Nanobody variants against an ArsR family regulator

The target was a DNA-binding transcriptional regulator of the ArsR family, from Actinomycetes.

Target sequence: MTQHTATRDTAPGAPGPEASGAARCPADGTVPGQDGQDGQEVAELSPAVHAFLKALASPARQRVMLLFARGAELTVGQVAEATGLAQPRASEQLAELRRGGILTSRKDGKTVLHRADKRASAAALAELQAYLQHCC

Starting nanobody, with each chain numbered sequentially: EVQLLESGGGEVQPGGSLRLSCAASGFTSDYLFESWYRQAPGKQREWVSVILRNGITMYAESVKGRFTISRDNAKNTLYLQMSSLRAEDTAVYYCAKADQSYSGSAPSYWGQGTLVTVKP

Predicted structure:
């Protein structure tokens, strides 16, 4: 039976933690692409995709969207007439659809005409698809 | 000239049926939607139903399941089939038709109205 002194632990403060493996969906906002931007957050959908999804998420707005088939252009008053909505309510629905990139508008004299924005809608869909393919 | 002419109104017992017609003339085929409105005595005009060019229909909650909007394109005529009529359906019924706006102010065209009376 021998009791020799064990070597003392004289380790300095712990070394920094080992680097963990790279996350496929960054939890800390790091961009996973090769775009060269340092520190860009990628944990959430882009503002454009978020607005697009919010605009689509209402059955009332989905019914309003049906009015814009085949390149139809409508004023807020015509949307109100077609749906039975009060005009302020129709205006609110149209504003949300514009914010979501589903509709666009143009002025024609004093009148504002709304129509489908196929380019912005397609862009939002493509961005959403890319997000889902890479993040989850 | 653009004209809409409603017909088919009249008196009916509660639970009865009527079919309203709206004949259109002077229109081109370039329109956005067609609709029915009604105005009861002493009340504001209220939306009843719409039919879109692609055949999609929408209804006010008060008439869902009882009223059916339809269109005969060959006759350029809009219909409202009303069934299970109630006293509160008593009103003057108007058809309306919306043209595509090109100048910033496209009017909806309205008929003169047809009276529907549901006897108490």

Every structure and outcome was a computed prediction, and nothing was measured in a laboratory.

1. The mutation L32->E, in the binder's CDR1, was predicted to weaken binding. Leucine had rested against target L74, whereas the glutamate variant could not be placed reliably. A charged carboxylate was probably a poor partner for that nonpolar side chain. The starting sequence remained the working design, the best so far and the basis for the next candidate.

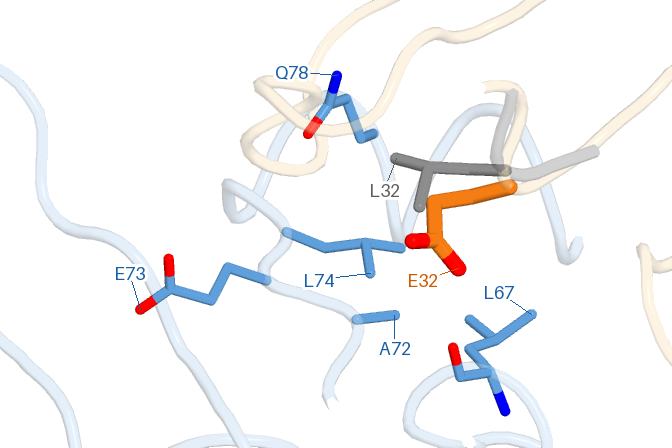
Binder L32->E near target L67, A72, E73, L74 and Q78, with the old side chain gray, the new one orange and target residues blue. Only one of the repeated predictions is pictured each time, with dashes for its possible hydrogen bonds; the discussion ignores those that don't recur across predictions.

2. The calculation strongly disfavored S105->G in CDR3. Serine had made no consistent contact with the target, yet the glycine variant had no dependable binding pose, so the contacts did not explain the loss. One possibility was that glycine, with its greater backbone freedom, loosened the loop. Serine stayed.

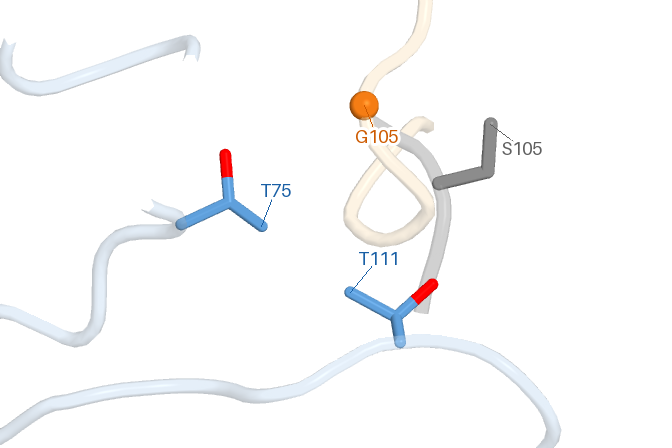
Binder S105->G, shown with target T75 and T111.

3. In CDR2, V50->L was expected to reduce affinity sharply. Valine had packed against A82 in a target helix, and with leucine the arrangement of the complex became uncertain. Both side chains are hydrophobic, which suggested that the trouble lay in leucine's extra length or different branching. The mutation was dropped.

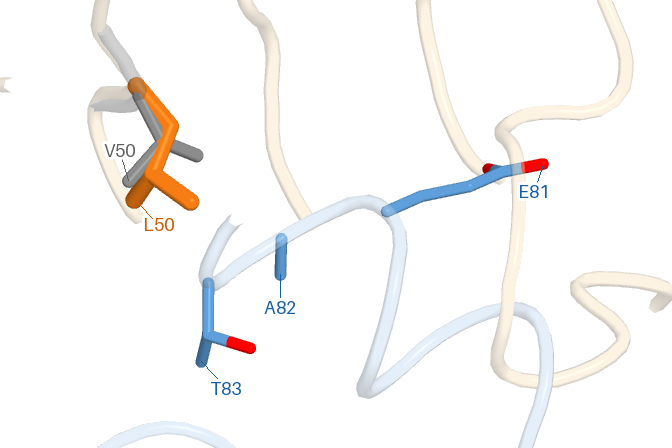
Binder V50->L beside target E81, A82 and T83.

4. The CDR3 mutation D99->S was predicted to strengthen binding, and this candidate became the working design. Aspartate and serine each only grazed target Q78, so no new contact accounted for the gain. Removing a negative charge may have helped on a target surface that included the acidic E81.

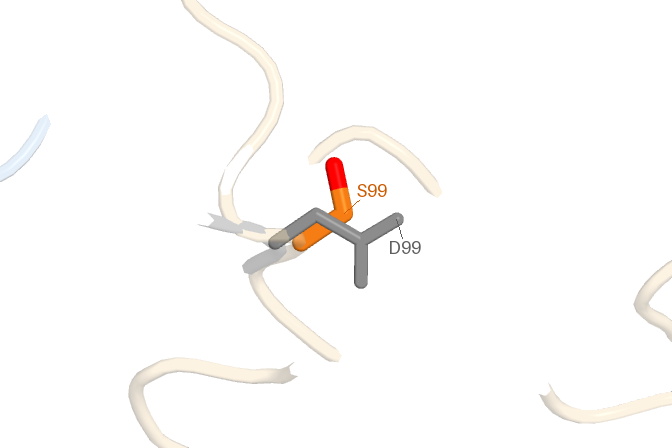
Binder D99->S, with no target residue close enough to be drawn.

5. With L32->M in CDR1, affinity was expected to fall. In the working design, leucine only brushed target A72, E73, L74 and Q78, but the methionine variant gave no trustworthy pose. Preserving nonpolar character was not enough, perhaps because a flexible chain fitted less well than a branched one. Leucine was retained.

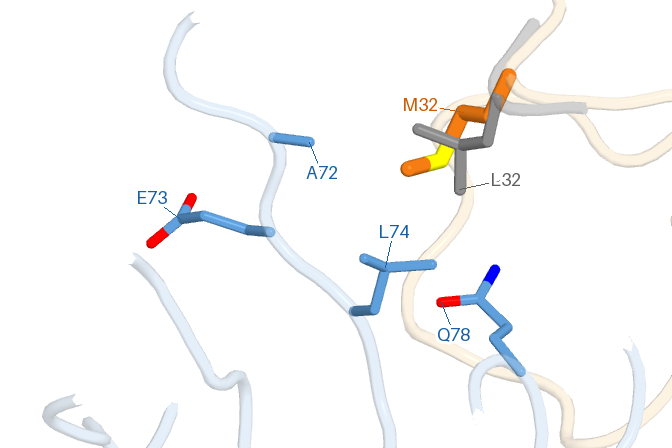
Binder L32->M with target A72, E73, L74 and Q78.

6. Predicted binding was essentially unchanged by A106->S in CDR3. Alanine had lacked a steady partner, while serine formed a hydrogen bond to target Q78 through its own backbone. An added hydrogen bond need not bring a net gain, since polar groups give up bonds to water to form it. The mutation was not carried forward.

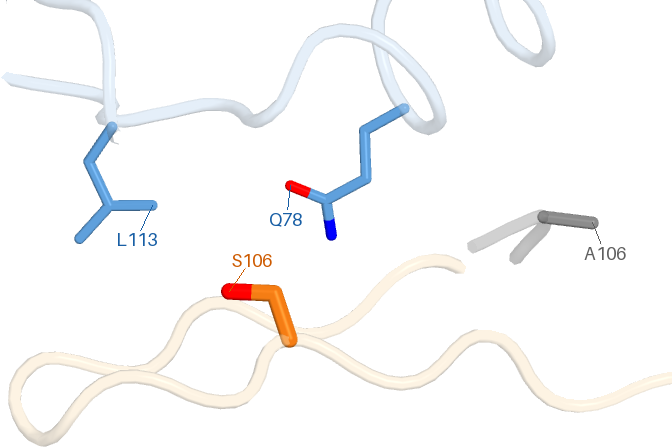
Binder A106->S, shown with target Q78 and L113.

7. The CDR1 mutation F33->I was predicted to weaken binding greatly. Phenylalanine had lain across Q78, E81 and A82 on a target helix, and no reliable complex emerged with isoleucine. A broad, flat ring could presumably cover neighboring helical turns in a way that a smaller, branched side chain could not. Phenylalanine was kept.

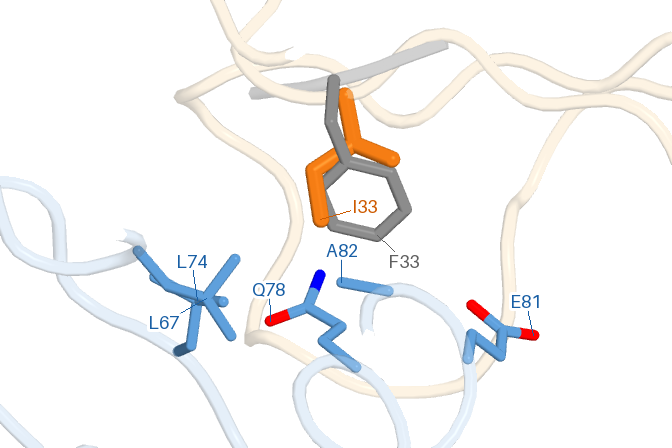
Binder F33->I among target L67, L74, Q78, E81 and A82.

8. In CDR2, I56->N was heavily disfavored by the calculation. Isoleucine had made a hydrophobic contact with target L66, while the asparagine variant could not be positioned with confidence. A polar amide was probably ill suited to covering an exposed leucine. The working design did not change.

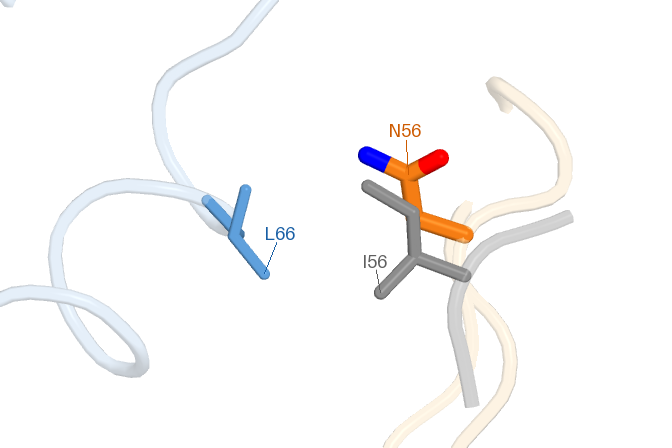
Binder I56->N next to target L66.

9. The mutation L52->W, also in CDR2, was expected to reduce affinity severely. Leucine had nestled against target L66 and L67, and the tryptophan variant had no well-defined placement. The bulky indole may have exceeded the available room, since even a hydrophobic patch imposes limits on size. Leucine stayed in place.

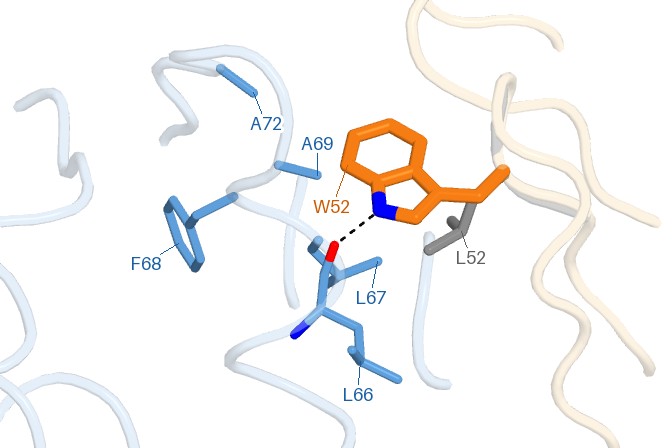
Binder L52->W with target L66, L67, F68, A69 and A72.

10. The calculation disfavored S35->N in CDR1, and the candidate was set aside. Serine had made only glancing contact with target E81, whereas asparagine formed a hydrogen bond to that residue's backbone. This added bond did not explain the decline. Accommodating the larger amide may have cost more than the bond returned.

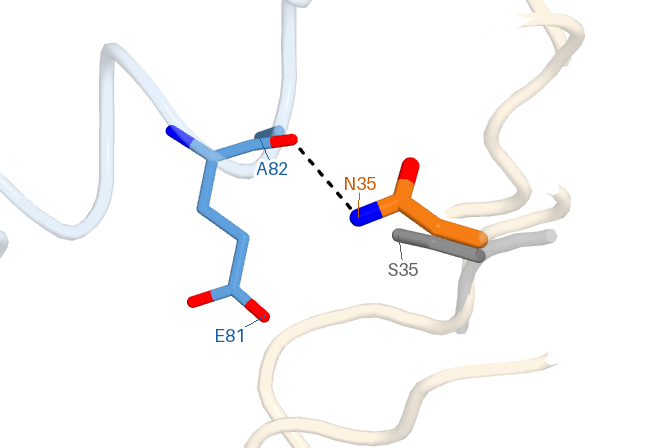
Binder S35->N beside target E81 and A82.

11. In CDR3, Y102->R was expected to enhance affinity, and it joined D99->S in the working design. Tyrosine had lightly touched target D108 and T111, while arginine had no persistent contact, leaving the gain without a direct structural explanation. Longer-range attraction to acidic target residues such as D108 was one possibility.

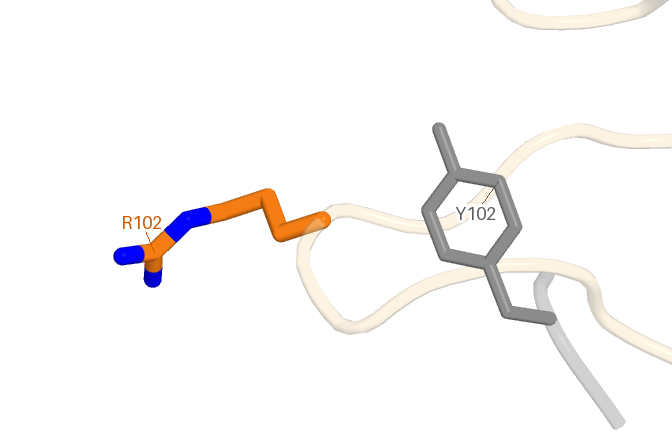
Binder Y102->R, with no target residue near enough to be shown.

12. For V50->W in CDR2, the prediction was much weaker binding. Valine had sat against target A82, and tryptophan left the pose unresolved. Together with the leucine result, this suggested a confined space that could not accept a larger side chain. Valine was retained.

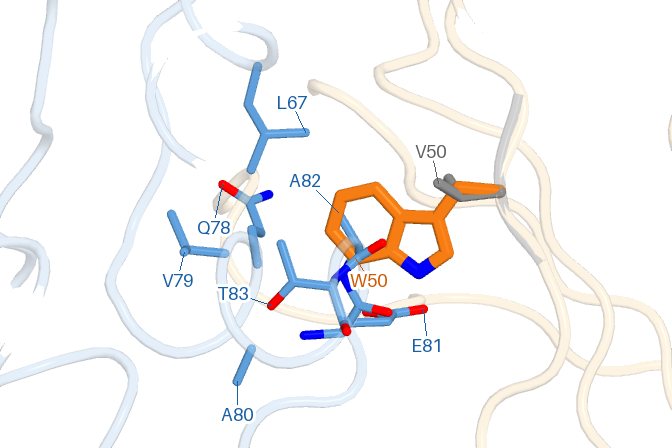
Binder V50->W with target L67 and the stretch from Q78 to T83.

13. The CDR2 mutation N54->T was favored by the calculation and entered the working design. Asparagine had only skimmed A69 and R70 in a target loop, whereas threonine packed against R70. Elsewhere, binder L32 gained packing with target A72 and L74, while binder W47 lost its packing with target A82. Threonine's methyl group may have suited the nonpolar part of the arginine side chain, and the other changes suggested a small resettling of the interface.

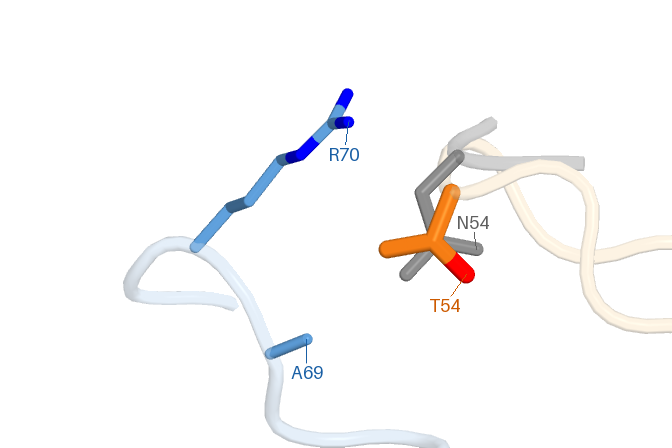
Binder N54->T near target A69 and R70.

14. At the neighboring binder position, R53->W was predicted to weaken binding. Arginine had donated a hydrogen bond to the backbone of target R70 and leaned on A72, while tryptophan simply packed against R70. Binder L32 also lost its packing with target A72, as did binder M58 with target L66. A new hydrogen bond from the backbone of binder A106 to target Q78 apparently did not compensate. Arginine, whose reach and polar tip probably suited the loop, was kept.

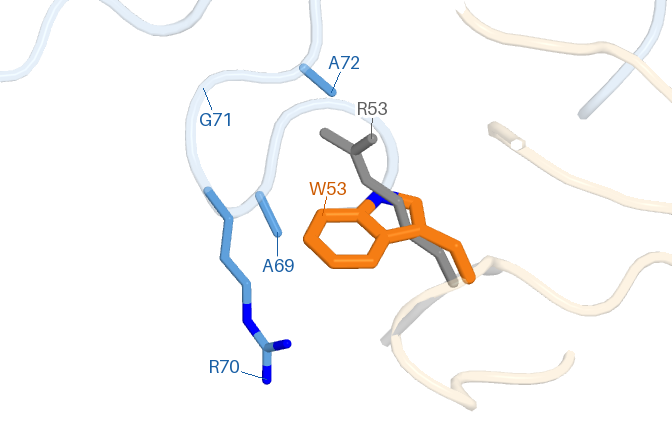
Binder R53->W alongside target A69, R70, G71 and A72.

15. The CDR2 mutation I56->L was expected to reduce affinity and was not adopted. Both isomers packed against target L66, but with leucine, nearby binder M58 no longer did so. The loss was smaller than with asparagine, suggesting that this position needed nonpolar character and also benefited from isoleucine's particular shape.

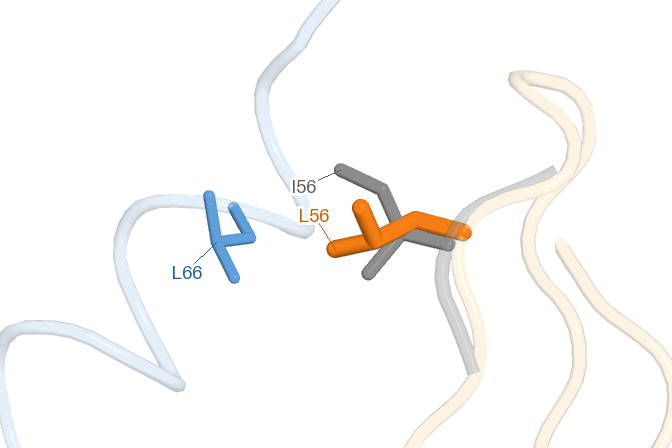
Binder I56->L next to target L66.

16. The calculation disfavored V50->A in CDR2. Alanine still packed against target A82, but the surrounding contacts shifted. Binder W47 moved its hydrogen bond from the backbone of target A82 to that of E81, and binder M58 exchanged packing with target L66 for T83. The smaller side chain may have underfilled the space, so valine remained.

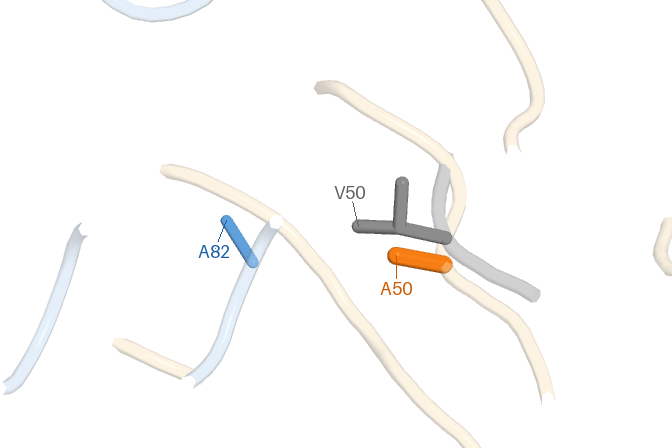
Binder V50->A beside target A82.

17. At the same position, V50->M was predicted to weaken binding by a wide margin, and it was rejected. Methionine contacted target A82 as valine had, so the contacts alone did not explain the result. All three larger replacements had fared very poorly and alanine had also lost ground, consistent with a space closely matched to valine.

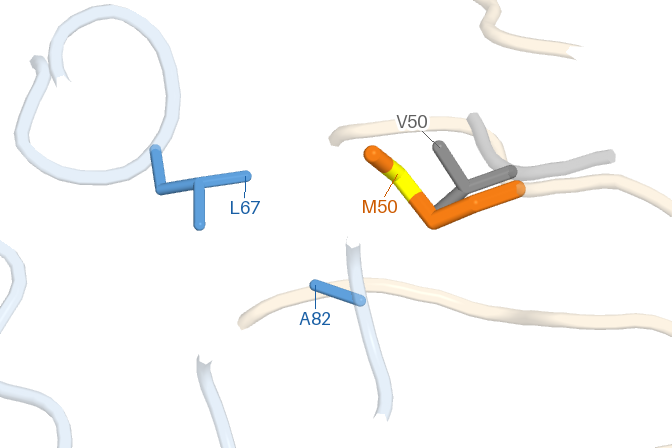
Binder V50->M with target L67 and A82.

The best design overall was candidate 13, which carried D99->S, Y102->R and N54->T. It was predicted to bind far more strongly than the starting nanobody, and its interface was modelled with confidence.

Final sequence: EVQLLESGGGEVQPGGSLRLSCAASGFTSDYLFESWYRQAPGKQREWVSVILRTGITMYAESVKGRFTISRDNAKNTLYLQMSSLRAEDTAVYYCAKASQSRSGSAPSYWGQGTLVTVKP

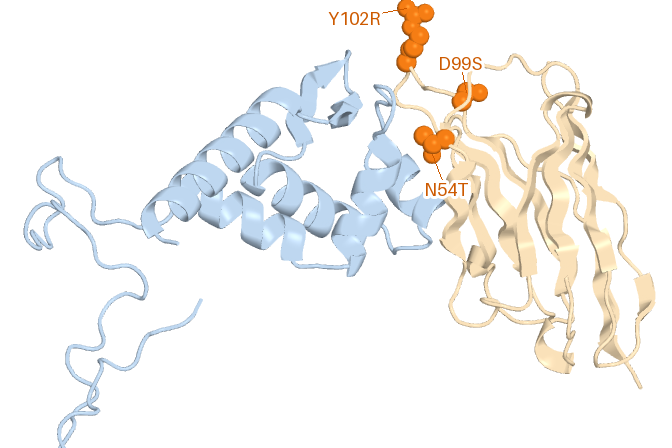
The whole final complex, with the target pale blue, the binder pale orange and the side chains from N54->T, D99->S and Y102->R as orange spheres.

For this target, the predictions favored closely fitted hydrophobic side chains against two helical stretches. On one, the aromatic binder F33 covered target Q78, E81 and A82, while the compact binder V50 met A82. On the other, binder L52, I56 and M58 gathered around target L66, with L52 also reaching target L67 and M58 reaching target R63. Along the intervening target loop, the preferred binder residues were a branched L32 against A72 and L74, a small T54 against R70, and a hydrogen-bond donor, R53, for the backbone of R70.

Further hydrogen bonds joined binder framework residues Y37 and W47 to the target backbone at E81 and A82, and binder S108 to target E81, although none of these three was varied. In CDR3, the calculation preferred serine to aspartate at position 99, whose backbone bonded to target Q78 in the final model, and arginine to tyrosine at position 102.

The predictions argued against changing the size of binder V50, adding bulk at S35, L52 or R53, removing the ring of F33, or placing glycine at position 105. At binder L32 and I56, polar replacements and even similar hydrophobic ones were disfavored. Preserving a close fit appeared to matter more than adding a hydrogen bond.